The target was a bacterial DUF433 domain-containing protein.

Target sequence: MSKLLERITINPRQCGGRPCIRGMRIRVSDVLDLFAAGLSSEQILEELPDLEMDDLRATLAYASRKLNHPVLLA

Starting binder sequence: SRIEEETEELKEELEKMKKLNKKKGNKVSEKEVADFQMGLEGFKIVAMLLLGDGTMSEKEHEEKVELLERALENFKKKHKRMMDIILGNN

Folding the sequences together gives this model.
Amino acid sequence: MSKLLERITINPRQCGGRPCIRGMRIRVSDVLDLFAAGLSSEQILEELPDLEMDDLRATLAYASRKLNHPVLLA
Amino acid sequence: SRIEEETEELKEELEKMKKLNKKKGNKVSEKEVADFQMGLEGFKIVAMLLLGDGTMSEKEHEEKVELLERALENFKKKHKRMMDIILGNN
């Protein structure tokens, strides 16, 4: 879990200080928007090919902490 | 909310589908089922964050609800397509 969340980077000089993925200009919100649009993890990786599966898991773990709710991944 | 309720219902139906799929010899691949399940779990988390945000205007909230309803309908359609494959209902 802690290694997974290390993929989430927060830099005041990047993306307005919003959480991004591994220092890239891809925000956690960009990934969460794709989940909200109903895309599967495979489809999300096709849309954002610089990402990998653990990046998606990291965004969900980050978002789940905001809900104070455990993430149940298969 | 209606989205929360229908999402939980679909998650329950997904578990039943997974069991039936295994009994039928994995007509839908385990990878495809897992990708769908992760998408639905992610959708649930994001829907709860968006709908629980009390700082949105009424118009913004209505737009997000409409977006989430459309996405949920697409999940339901995908689930039905997978069930048809498992049951042999072309």

All structures and binding effects described here were predicted by computation, and none was measured.

## Candidate 1

F75L on the binder sent predicted binding far above that of the starting design. On helix 3, leucine rested against target G38 as phenylalanine had, while binder D35 gained a backbone hydrogen bond to target S41 and contact with target E42. The smaller side chain may have let the binder settle more snugly. This became the current lead.

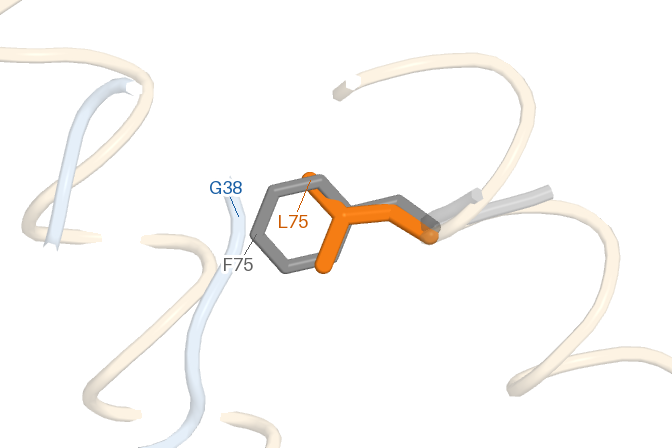
F75L beside target G38, with the old side chain gray, the new one orange and the target blue. Dashes in these pictures mark polar contacts in a single prediction; the description keeps to bonds found in a majority of the models.

## Candidate 2

The mutation here was I45S, and predicted binding worsened sharply. Binder I45, on helix 2, had lain against target A63 and S64, but the serine variant could not be placed reliably. A small polar side chain probably could not replace that hydrophobic packing.

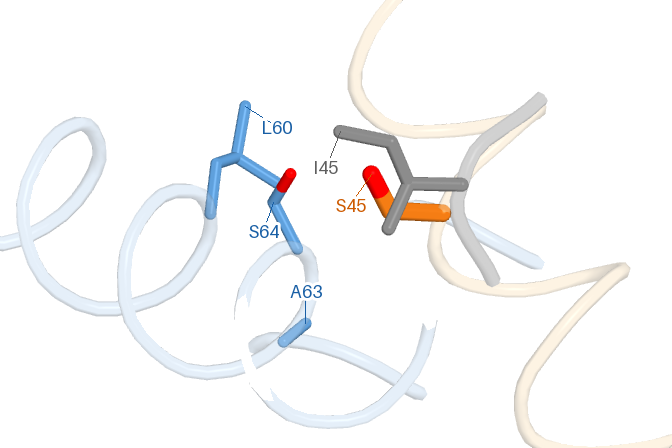
I45S, overlaid on the earlier pose, with target L60, A63 and S64.

## Candidate 3

With M38F/L50Y, both on helix 2, predicted binding improved. Binder F38 kept methionine's contacts with target S41, M53, L56, R57 and L60 and added target F35, plausibly filling this largely hydrophobic patch better. Binder L50 had lacked a consistent partner, whereas Y50 hydrogen-bonded to target D33, including its backbone, and touched target A36. The salt bridge from binder K31 to target E42 was lost. Neither mutation could be credited alone, and both entered the current lead.

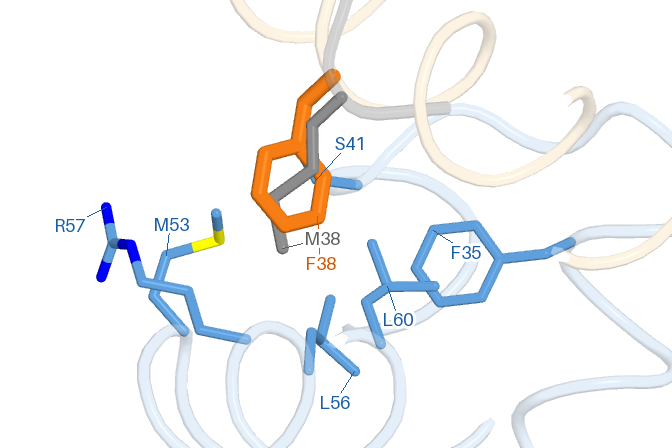
M38F among target F35, S41, M53, L56, R57 and L60.

## Candidate 4

G39S/I45A on the binder brought predicted binding far below the current lead. On helix 2, G39 had grazed target F35, L39 and S40, and I45 had met target A63. No dependable arrangement emerged for the variant, so crowding at binder position 39, lost packing at 45, or both could have been responsible.

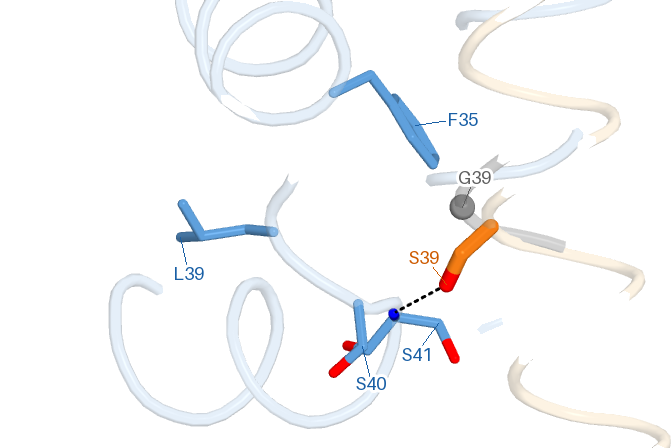
G39S near target F35, L39, S40 and S41.

## Candidate 5

Next came G42D, for which modelled binding fell steeply. Binder G42, on helix 2, had sat just within reach of target F35 and L60. The variant's placement was uncertain, but aspartate would presumably push bulk and charge into a tight, nonpolar space.

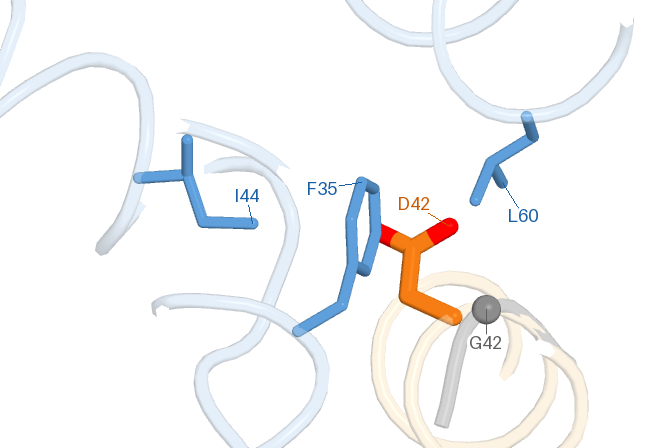
G42D, overlaid on the earlier pose, with target F35, I44 and L60.

## Candidate 6

With M48L, predicted binding held steady. Both side chains reached from helix 2 to target L67, suggesting that either hydrophobic residue served. The current lead kept M48.

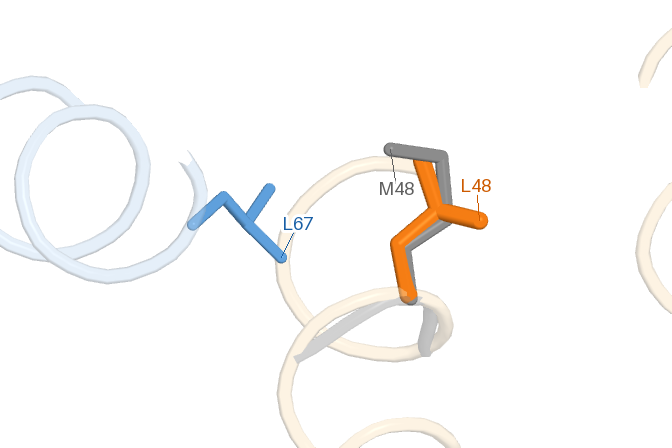
M48L beside target L67.

## Candidate 7

K78R/D84E on the binder left predicted binding flat against the current lead. Neither helix 3 position had held a persistent target contact. Binder R78 gained a hydrogen bond to target Q43, perhaps too exposed to matter, while E84 stayed unengaged. Neither mutation was kept.

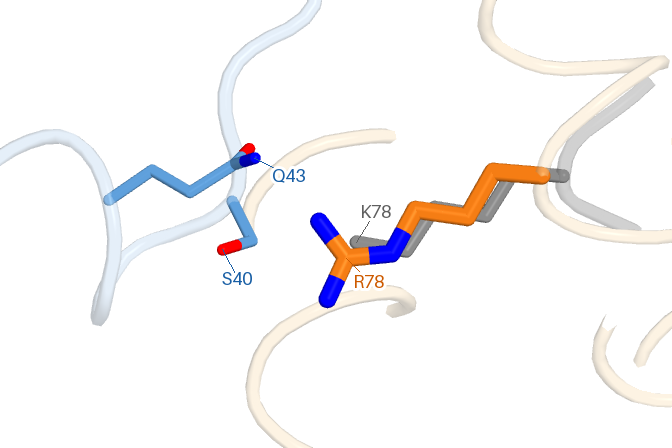
K78R near target S40 and Q43.

## Candidate 8

G39S was examined alone, and predicted binding worsened. Where glycine had only brushed the target, serine hydrogen-bonded to the backbone of target G38 and L39. However, binder D35 lost its hydrogen bonds to target S41 and its packing against target E42, so accommodating serine apparently cost more than it returned. The drop was milder than in candidate 4, implying that I45A had added to that loss.

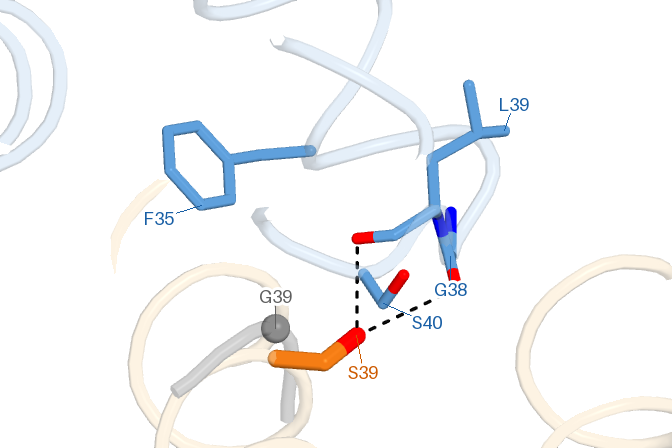
G39S with target F35, G38, L39 and S40.

## Candidate 9

With F43Y/L75P, computed binding weakened greatly. Binder F43, on helix 2, had covered target A36, and binder L75 had met target G38, but the variant yielded no trustworthy complex. Proline may have distorted helix 3, though its effect could not be separated from that of tyrosine's added hydroxyl.

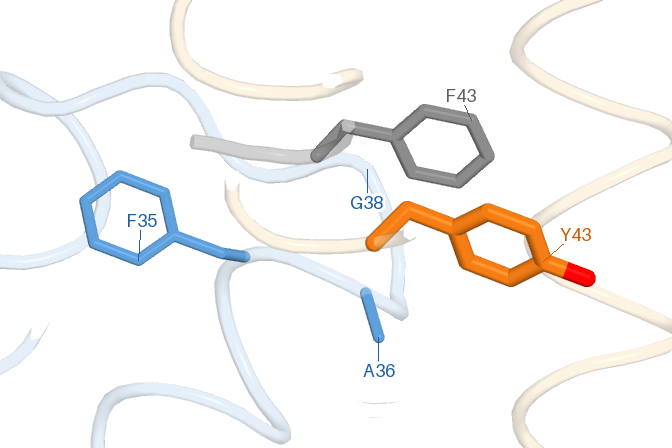
F43Y near target F35, A36 and G38.

## Candidate 10

A71G on the binder raised predicted binding above the current lead. Alanine on helix 3 had pressed against target A37, whereas glycine only skimmed target A36, A37 and G38. Binder K64 gained a salt bridge to target D33, and binder L67 gained packing against target D33 and A36, suggesting that removing the methyl group let this helix approach more closely. Binder D35 lost its backbone bond to target S41 and its packing against target E42. The mutation was carried forward.

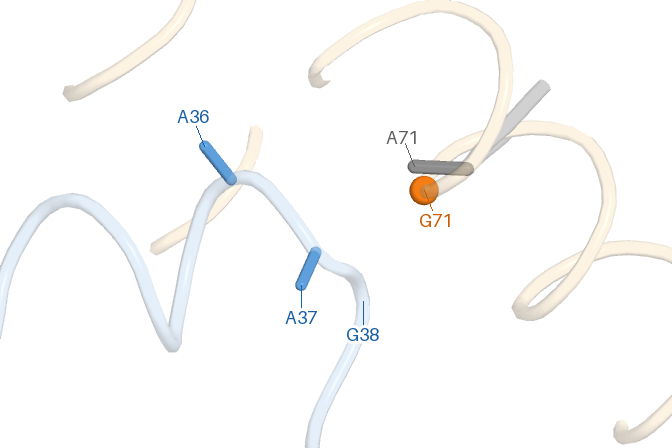
A71G opposite target A36, A37 and G38.

## Candidate 11

This candidate carried L67R, and predicted binding held. Arginine on helix 3 kept leucine's contacts with target D33 and A36 and formed a salt bridge to that aspartate, but no longer met target A37. Gain and loss may have cancelled, and the current lead retained leucine.

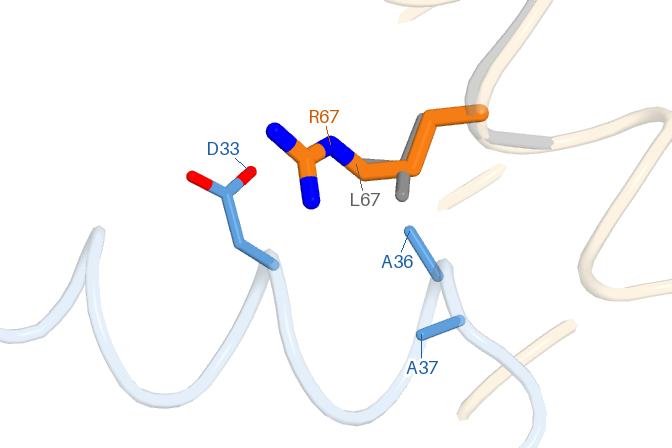
L67R with target D33, A36 and A37.

## Candidate 12

With L75T, modelled binding stayed level. Threonine made only glancing contact with target G38, where leucine had packed, but binder D35 recovered its backbone bond to target S41 and its packing against target E42, possibly compensating. The mutation was not kept.

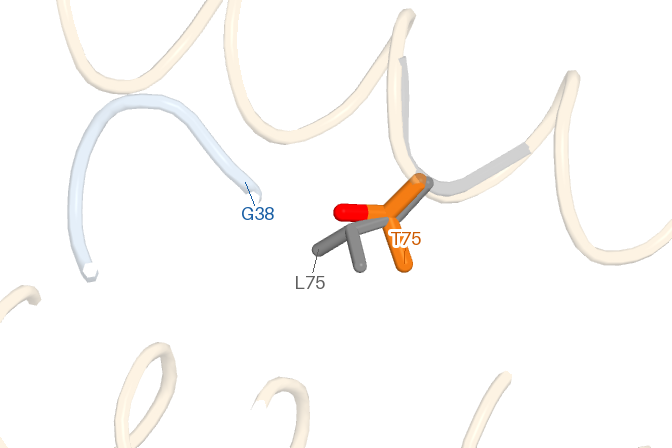
L75T beside target G38.

## Candidate 13

F43L/I45Y on the binder put predicted binding far below the current lead. Binder L43 still met target A36, but Y45 traded isoleucine's packing against target A63 for faint contacts with target S64, L67, H69 and L72. Binder V46, L49 and Y50 lost packing against target F35, A63 and A36, respectively. The bulky tyrosine may have levered helix 2 away, although F43L could also have contributed.

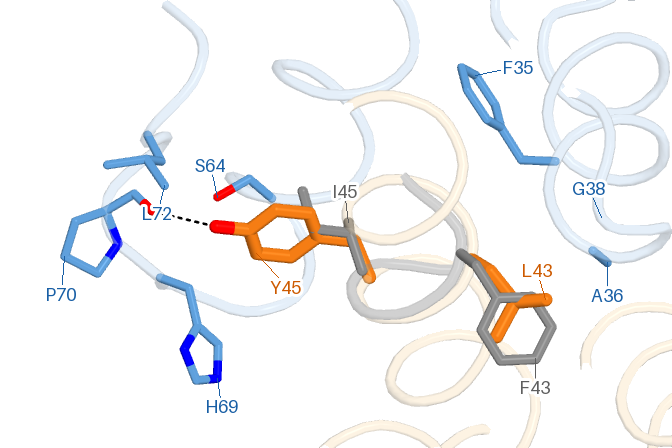
I45Y and F43L with target F35, A36, G38, S64, H69, P70 and L72.

## Candidate 14

The pair examined here was F43G/N74D, and predicted binding worsened severely. Binder F43 had rested on target A36, and N74 on helix 3 had hydrogen-bonded to the backbone of target A37. The variant had no reliable bound position. Glycine removed the aromatic ring and aspartate lacked asparagine's hydrogen-bond donor, so either might have mattered.

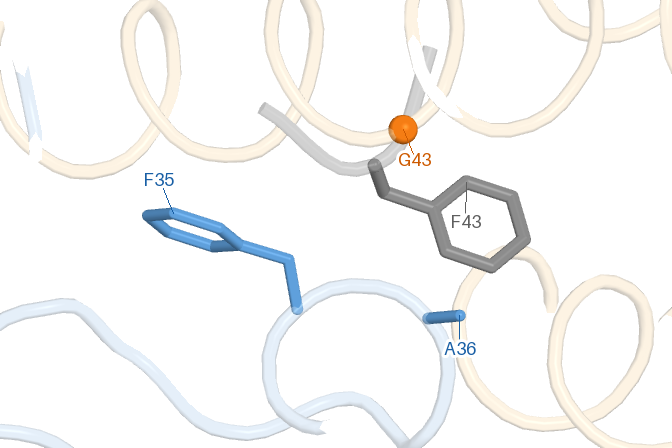
F43G near target F35 and A36.

## Candidate 15

With D35E, predicted binding was essentially unchanged. The longer helix 2 side chain exchanged a hydrogen bond to target S41 for packing against target E42, while its negative charge remained close to that glutamate's. The current lead kept aspartate.

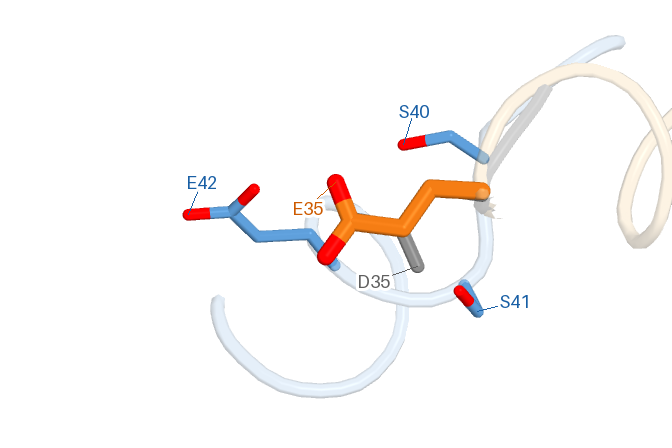
D35E with target S40, S41 and E42.

## Candidate 16

K78R alone on the binder left predicted binding level with the current lead. Lysine by now hydrogen-bonded to target Q43 and the backbone of target G38, whereas arginine scarcely reached Q43. Binder D35 regained its backbone bond to target S41 and its packing against target E42, perhaps offsetting the loss. Lysine stayed.

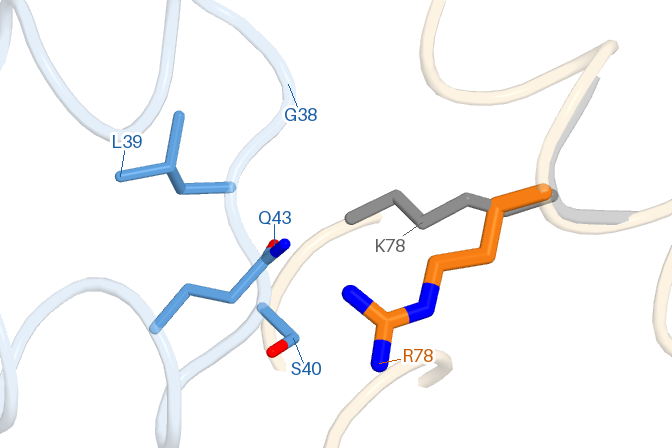
K78R near target G38, L39, S40 and Q43.

## Candidate 17

For G42L/L75H, predicted binding dropped heavily. Binder L42 packed against target F35 and L60, which glycine had merely grazed, and H75 preserved the contact with target G38. Yet binder F38 lost contact with target F35 and S41, and binder D35 lost its hydrogen bond to that serine. Leucine probably acted as a wedge, consistent with G42D, though a cost from histidine could not be excluded.

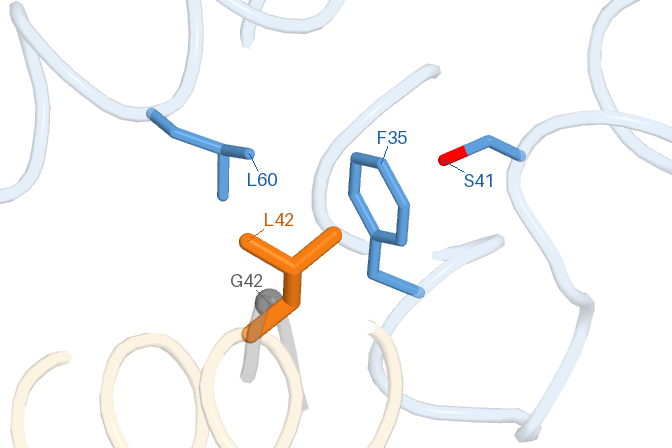
G42L with target F35, S41 and L60.

## The best design and the target's preferences

Candidate 10, carrying M38F/L50Y/A71G/F75L, finished as the best design, with predicted binding far better than at the start.

Final binder sequence: SRIEEETEELKEELEKMKKLNKKKGNKVSEKEVADFQFGLEGFKIVAMLYLGDGTMSEKEHEEKVELLERGLENLKKKHKRMMDIILGNN

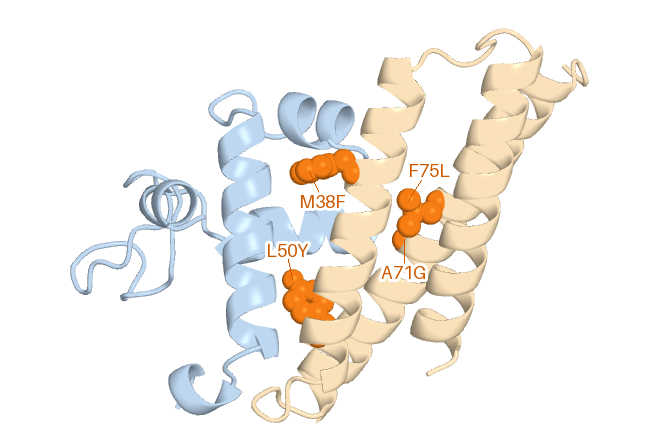
The final complex, with the target pale blue, the binder pale orange and side chains that differ from the start as orange spheres.

The predictions favored a hydrophobic face on binder helix 2. F38 occupied the patch around target F35, M53, L56 and L60, binder F43 and V46 covered target A36, and binder I45, M48 and L49 lined target A63 and L67. Polar contacts flanked this face, from binder D35 to target S41 and from binder Y50 to target D33, although F38 and Y50 were assessed only together.

On helix 3, the predictions favored glycine at 71, facing target A37, and leucine over phenylalanine at 75, facing target G38. Binder K64, N74 and K78 added polar links to target D33, A37 and Q43, respectively. The binder tolerated glutamate at 35, leucine at 48, arginine at 67 or 78 and threonine at 75 without clear predicted gain.

The models argued against adding side chains at binder G39 and G42, or replacing I45 with a small polar residue. Alanine or tyrosine at 45, replacements for F43, aspartate at 74 and proline or histidine at 75 were also suspect, but appeared only in paired mutations. New contacts were no guarantee of better predicted binding, particularly when neighboring residues lost theirs.